Fitting an antibody to a PTS sugar transporter subunit IIA

A protein surface rich in arginine and interspersed with hydrophobic side chains poses a double problem: a binder must cover the nonpolar groups without stranding the charged ones away from water. Such a site, formed from helices, strands and loops, lies on our target, PTS sugar transporter subunit IIA from Bacteria candidate phyla. All structures and binding outcomes described here are computer predictions, not measurements.

The target sequence is: MRLTNLLQPELIKLDLENQSKVAVLEELISLLAAANRIKDQEGFTRAVLDRESQRSSGIGRGVAIPHARNEAISQPSIALGRSREGIDFEALDHGPVHLIFLLATPLNAGADHLKALARLARILRHPEYRQALLDANTKDEIIKIIEEAE

The starting antibody Fv is: VH: EVQLQQSGPGLVKPSQTLSLTCAISGDSVSSFFVTWNWIRQSPSRGLEWLGRTYYTGSWDNDYAVSVKSRITINPDTSKNQFSLQLNSVTPEDTAVYYCARDGGEDVIFSYGDGLGVWGQGTMVTVSS VL: QAVVTQPASVSGSPGQSITISCTGTSSDVGDEGFISWYQQHPGKAPKLIIYEVNERPSGISYRFSGSKSGNTASLTISGLQAEDEANYYCSSTLDENSFGGGTKVTVL

Predicted complex (target, then binder):
Amino acid sequence: MRLTNLLQPELIKLDLENQSKVAVLEELISLLAAANRIKDQEGFTRAVLDRESQRSSGIGRGVAIPHARNEAISQPSIALGRSREGIDFEALDHGPVHLIFLLATPLNAGADHLKALARLARILRHPEYRQALLDANTKDEIIKIIEEAE
Amino acid sequence: EVQLQQSGPGLVKPSQTLSLTCAISGDSVSSFFVTWNWIRQSPSRGLEWLGRTYYTGSWDNDYAVSVKSRITINPDTSKNQFSLQLNSVTPEDTAVYYCARDGGEDVIFSYGDGLGVWGQGTMVTVSS
Amino acid sequence: QAVVTQPASVSGSPGQSITISCTGTSSDVGDEGFISWYQQHPGKAPKLIIYEVNERPSGISYRFSGSKSGNTASLTISGLQAEDEANYYCSSTLDENSFGGGTKVTVL
Repeated sequence: MRLTNLLQPELIKLDLENQSKVAVLEELISLLAAANRIKDQEGFTRAVLDRESQRSSGIGRGVAIPHARNEAISQPSIALGRSREGIDFEALDHGPVHLIFLLATPLNAGADHLKALARLARILRHPEYRQALLDANTKDEIIKIIEEAE
Repeated sequence: EVQLQQSGPGLVKPSQTLSLTCAISGDSVSSFFVTWNWIRQSPSRGLEWLGRTYYTGSWDNDYAVSVKSRITINPDTSKNQFSLQLNSVTPEDTAVYYCARDGGEDVIFSYGDGLGVWGQGTMVTVSS
Repeated sequence: QAVVTQPASVSGSPGQSITISCTGTSSDVGDEGFISWYQQHPGKAPKLIIYEVNERPSGISYRFSGSKSGNTASLTISGLQAEDEANYYCSSTLDENSFGGGTKVTVL
């Protein structure tokens, strides 16, 4: 399974419009809904917010990976949002988050969910890839960076 | 430093349930990017992965096909531990049982790095 | 069932290099797989020595190196020493993990 199968240009927001954790998550969920990846947007939103309230997905080094498995999701998908100013995501290292990867997975696809998280972690541990994603000027550049790092 | 401490009986009678516990220090059982695993080792089977529990917004489990009808792995967030229950044991279940954390030293981006932290092992004998 | 295959034994003299193979499918070893290697001395828990094909955890000697070609991952131990005598296991992680049968390394 390739990350470029889960993340397409229509699922990328180069400049997030919102500044709060909840509003950013809702903004990214709207990208998934507009791309017909969600059968029940309100249900999936509750699942993501419930998961996030239990423990922050802001894992550190400017990255958050909010995620949920839900019956409302038809296929594994990633929505990516970027904030140059940074978002208070209650990250574990207490720093701002600049790259938010929302992973949405069908309820019965647990193995695919773990694989996607592992592949994201493999890329995002490298500061050069995090910086390249922050410096990208187009959605296609984002996809190319992910494809080359994968 | 993440450490895993196992506890549970070393002798179980046939047809009973094997029950072991793995206590976690230095990490949370509900951490992102980690899975909590049980592995056993015997001369006849070598190292055999049994299953895992993990949290990604909800709890889920994966079990090896060979034991999936008999195995349960449960997290306990209040005690920061996870357990193994294996029902209807036979002498073929005699082994050293290990708990292990999937991940390396970088707890932020360590998922998929293999089983980097192991419990001390528990020898479990199944006999009458 | 083992998804990956290792030789049963490998031997070498002190100071030499030895290589242990781990062969599987494209989903286990190839582009899709996460390969790790474990060292186990008698009476001890396995110890992770290589992850992600060729990465070493902190504290692991650079005499241990990993590589991959096609569906075969390899562990190389250079400058072989007496304490390297142990069993070595490869594992495909993430999908219902599967350990190889293990390779006994004997230092002559």

Residues are numbered sequentially along each chain. Each design is built on and compared with the reference, meaning the best design so far, which is initially the starting Fv.

The first design, heavy-chain p.Thr56Ile in CDR-H2, leaves computed binding about the same. Threonine rests against target His113 and Leu117, whereas isoleucine touches His113 and Arg69. The more hydrophobic side chain exchanges one neighbour for another, and the change is not kept.

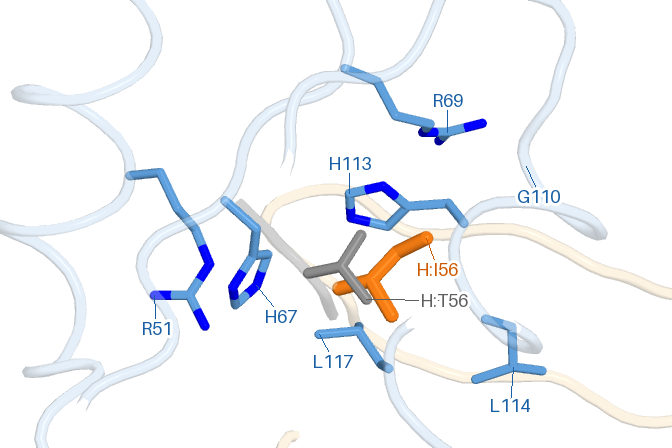
Heavy-chain p.Thr56Ile is shown near target Arg69, His113 and Leu117, with the old side chain gray, the new one orange and target residues blue. Here and below, any dashes link polar atoms that lie close in one sampled model; the discussion ignores those that don't recur across predictions.

In CDR-H1, heavy-chain p.Phe32Tyr is predicted to be harmless. Phenylalanine contacts target Arg51, Ile59 and His67. Tyrosine gives up Ile59, reaches Arg55 and hydrogen-bonds to Arg51. The polar gain may simply offset the nonpolar loss, and the reference stands.

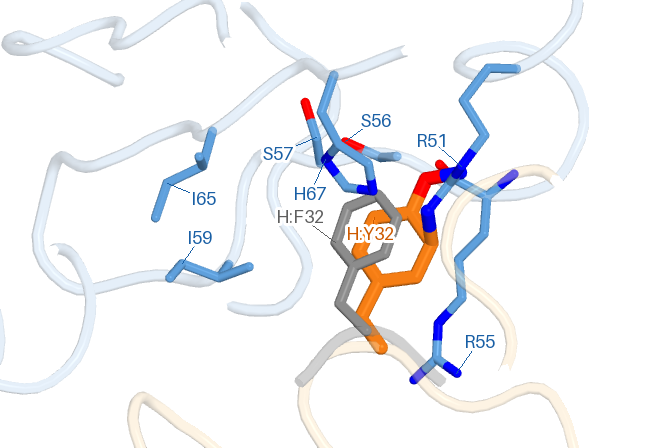
Heavy-chain p.Phe32Tyr is shown with target Arg51, Arg55, Ile59 and His67.

With heavy-chain p.Ile108Tyr in CDR-H3, predicted affinity holds steady. Isoleucine touches target Ile59, and the larger ring extends to Gly60, Arg61 and Asp93 as well. Covering more surface is evidently not enough, so isoleucine stays.

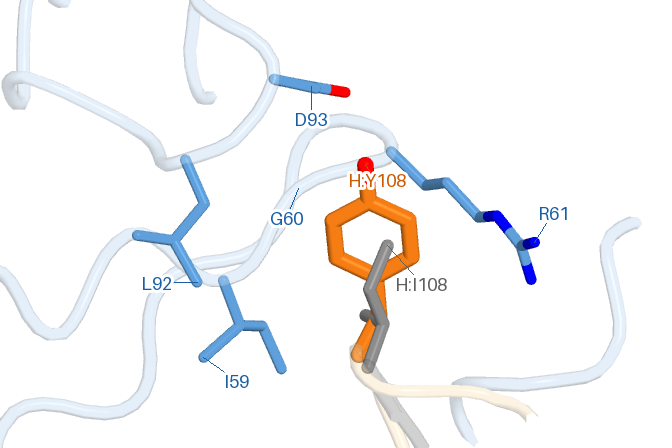
Heavy-chain p.Ile108Tyr is shown with target Ile59, Gly60, Arg61 and Asp93.

Heavy-chain p.Ser30Glu, in CDR-H1, makes little difference to computed binding and is set aside. Serine has no lasting target contact, and glutamate only grazes target Arg55. Opposite charges can lie close together without forming a salt bridge.

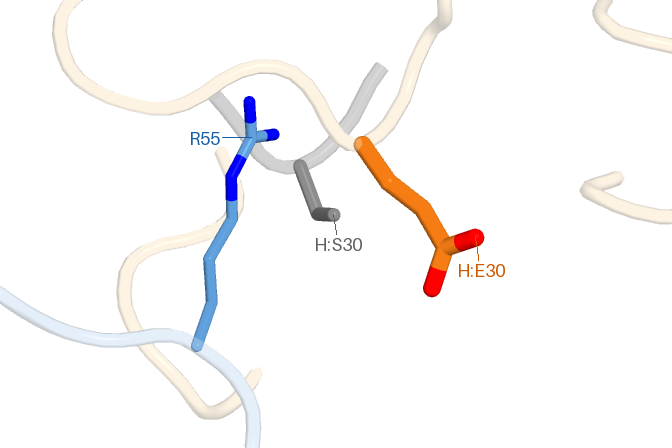
Heavy-chain p.Ser30Glu is shown with target Arg55.

A design carrying heavy-chain p.Ser28Leu is about as likely to bind as the reference, by the model. Neither side chain at this CDR-H1 position engages the target, so leucine's hydrophobic surface finds no partner. Serine is retained.

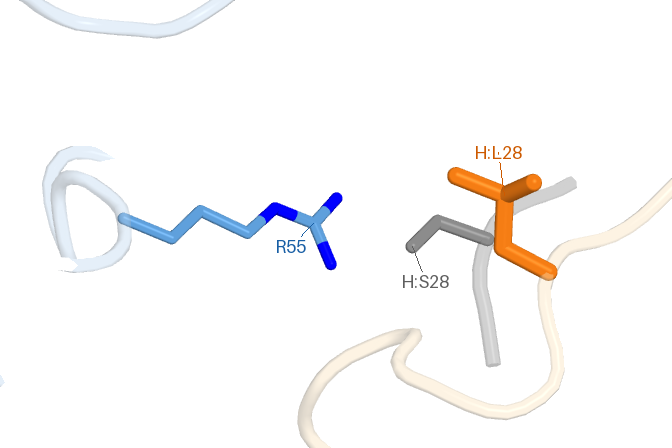
Heavy-chain p.Ser28Leu is shown with target Arg55.

For heavy-chain p.Phe32Met, predicted affinity is essentially unchanged. Methionine keeps phenylalanine's contact with target His67 but loses Arg51 and Ile59. An aromatic ring therefore seems dispensable here, although the reference keeps it.

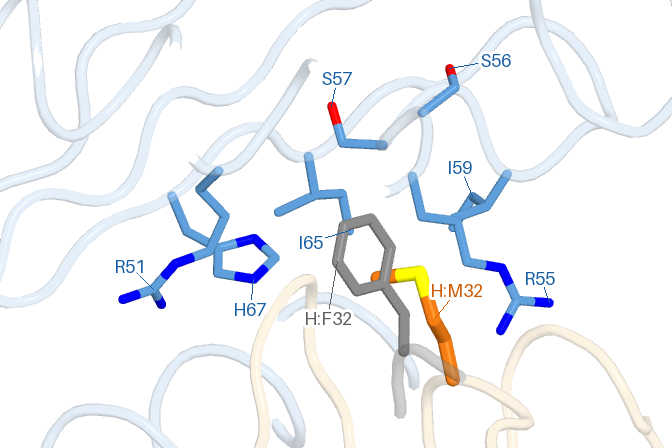
Heavy-chain p.Phe32Met is shown with target Arg51, Ile59 and His67.

Light-chain p.Gly30Arg, in CDR-L1, is predicted to strengthen binding, and this design becomes the reference. Neither glycine nor arginine makes a stable target contact, and heavy-chain Ser31 loses its hydrogen bond to target Arg55. The contacts do not explain the gain; replacing a flexible glycine might steady the loop.

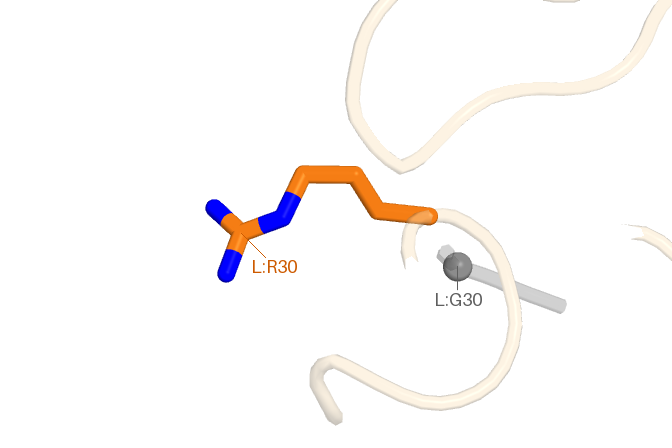
Light-chain p.Gly30Arg is shown, with no target residue close enough to draw.

Computed binding goes down with heavy-chain p.Asp102Gly in CDR-H3, so aspartate stays. Neither residue holds the target directly, yet salt bridges vanish from heavy-chain Asp106 to target Arg61 and from heavy-chain Asp113 to target Arg125. Asp102 may support the loop shape that presents those charges, which a new hydrogen bond from heavy-chain Thr56 to target Arg69 apparently cannot make up for.

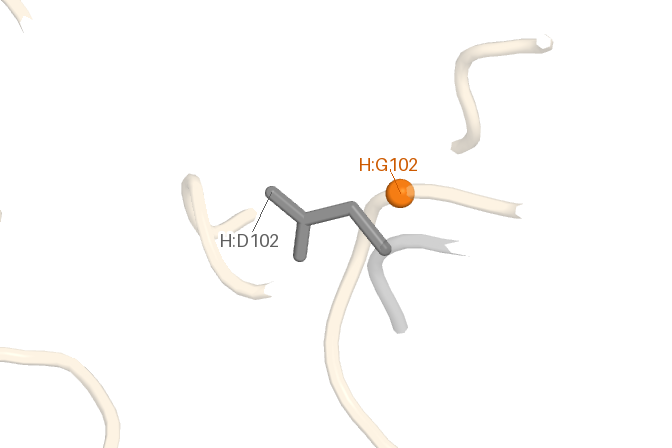
Heavy-chain p.Asp102Gly is shown, with no target residue within drawing range.

Light-chain p.Asp95Glu, in CDR-L3, neither raises nor lowers predicted affinity appreciably. Aspartate forms a salt bridge with target Lys115, while the longer glutamate merely brushes it. That particular pairing thus appears expendable, but the change offers no advantage and is dropped.

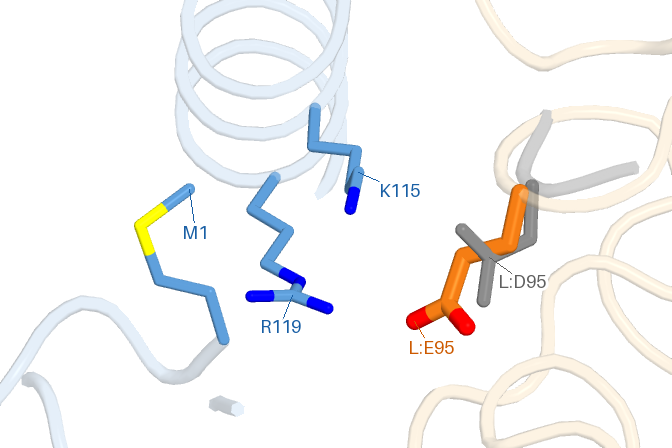
Light-chain p.Asp95Glu is shown with target Met1, Lys115 and Arg119.

Heavy-chain p.Phe33Lys, in CDR-H1, makes the design far less likely to bind, by the model, and is discarded. In the reference, phenylalanine lies against target Ile59 and His67. With lysine, the complex cannot be modelled reliably, so no new contacts can be described. A plausible cause is the cost of placing a positive charge on a nonpolar patch within an already basic site.

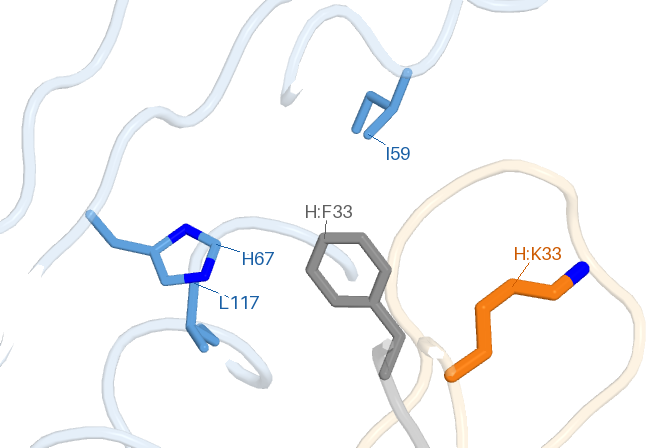
Heavy-chain p.Phe33Lys is shown with target Ile59, His67 and Leu117.

Predicted affinity rises with light-chain p.Gly33Asn in CDR-L1, which is carried into the reference. Glycine hydrogen-bonds to target Arg122 through its backbone, whereas asparagine nestles against that arginine. A small, neutral, polar side chain may suit this spot by adding contact without charge repulsion.

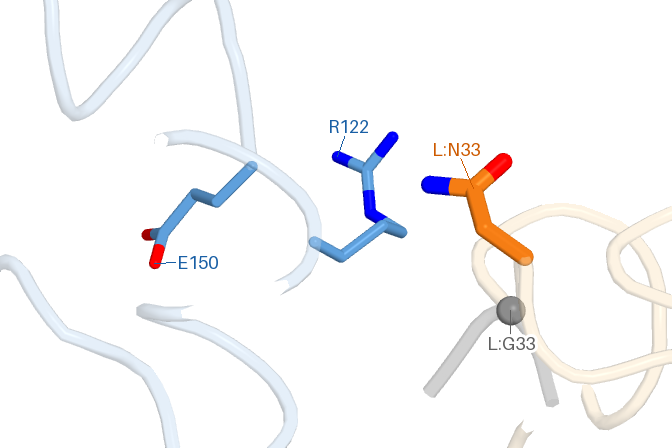
Light-chain p.Gly33Asn is shown with target Arg122 and Glu150.

The next design combines heavy-chain p.Gly57Asp, heavy-chain p.Ile108Pro and light-chain p.Glu96Gly. Computed binding goes up, and all three enter the reference. In CDR-H2, Gly57 only skims target Arg51 and Gln54, but aspartate contacts Arg51, Ala68 and Arg69, forming a salt bridge with Arg69 and a hydrogen bond to its backbone. Heavy-chain Pro108 trades isoleucine's contact with target Ile59 for a faint one with Arg61. Light-chain position 96, in CDR-L3, has no steady contact before or after. The new charge pair is an attractive explanation, but none of these changes is tested alone, so the credit cannot be assigned.

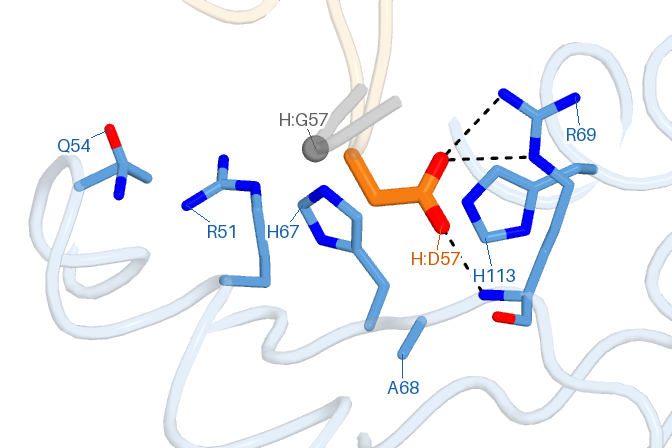
Heavy-chain p.Gly57Asp is shown with target Arg51, Gln54, Ala68 and Arg69.

Heavy-chain p.Phe32Arg is predicted to weaken binding and is not adopted. Phenylalanine now rests on target Arg51 and Arg55. Arginine hydrogen-bonds to His67 and to the Arg55 backbone, while heavy-chain Thr56 loses its backbone hydrogen bond to target Arg51. Since neutral tyrosine and methionine are tolerated in the earlier reference, the likely liability is a positive charge among the target's arginines.

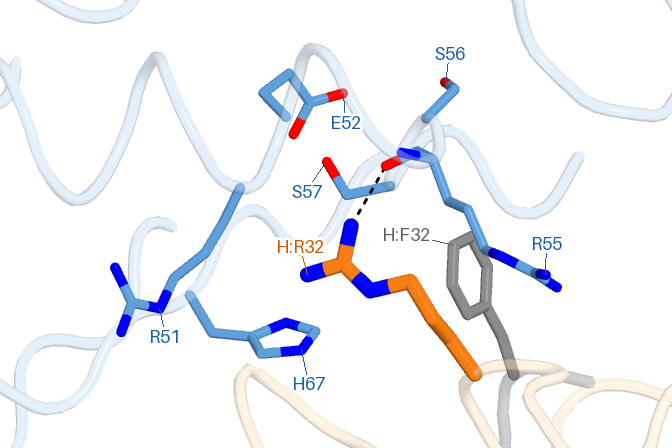
Heavy-chain p.Phe32Arg is shown with target Arg51, Arg55 and His67.

When heavy-chain p.Thr56Ile is made in the present reference, predicted affinity falls sharply, so threonine remains. Both residues form backbone hydrogen bonds to target Arg51 and His67 and touch Leu117, but isoleucine exchanges His113 for contacts with His67 and Leu114. Farther away, light-chain Glu52 loses its hydrogen bond to target His126. These shifts hardly explain so large a drop. The same change is neutral in the starting Fv, which suggests that the loop, now carrying Asp57, sits in a way that tolerates isoleucine less well.

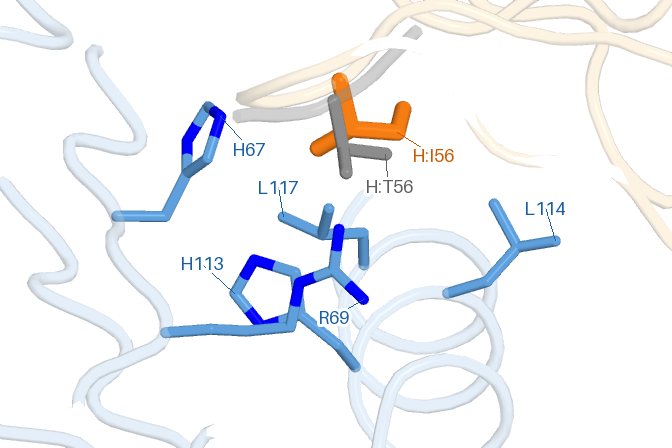
Heavy-chain p.Thr56Ile is shown with target His67, His113, Leu114 and Leu117.

The best design overall carries heavy-chain p.Gly57Asp and p.Ile108Pro together with light-chain p.Gly30Arg, p.Gly33Asn and p.Glu96Gly. By the model, it is far more likely to bind than the starting Fv, and its interface is predicted with confidence.

Its sequence is: VH: EVQLQQSGPGLVKPSQTLSLTCAISGDSVSSFFVTWNWIRQSPSRGLEWLGRTYYTDSWDNDYAVSVKSRITINPDTSKNQFSLQLNSVTPEDTAVYYCARDGGEDVPFSYGDGLGVWGQGTMVTVSS VL: QAVVTQPASVSGSPGQSITISCTGTSSDVRDENFISWYQQHPGKAPKLIIYEVNERPSGISYRFSGSKSGNTASLTISGLQAEDEANYYCSSTLDGNSFGGGTKVTVL

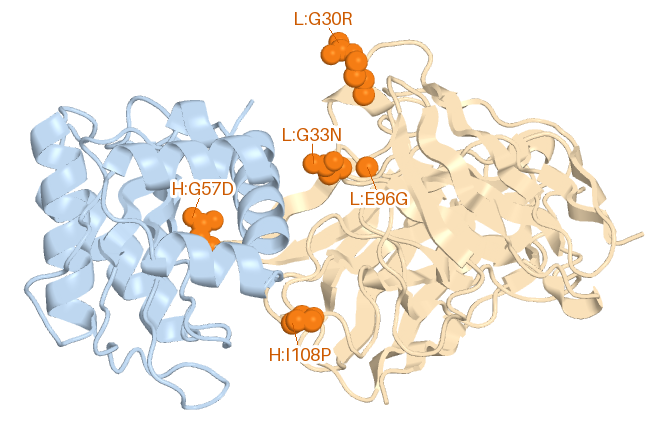
The whole final complex is shown with the target pale blue, the binder pale orange and side chains that differ from the start as orange spheres.

For this target, the predictions favor aromatic side chains over the nonpolar patch. Heavy-chain Phe33, Tyr54, Phe109 and Tyr111 together cover target Ile59, Ile65, Leu114, Leu117, Ala118 and Ala121, while light-chain Phe34 lies along Ala118, Arg119 and Arg122. Around them, the favored design sets acids against basic residues: heavy-chain Asp57 and Asp60 meet target Arg69, heavy-chain Asp113 meets Arg125, and light-chain Glu32, Glu52 and Asp95 meet Arg119, the Arg122 and Arg125 pair, and Lys115, respectively.

The predictions also favor a neutral residue at heavy-chain 32, threonine at heavy-chain 56 and asparagine at light-chain 33, along with heavy-chain Asp102 and light-chain Arg30, which make no steady target contact. They argue against positive charge at heavy-chain 32 or 33, glycine at heavy-chain 102, and isoleucine at heavy-chain 56 once the rest of this interface is in place.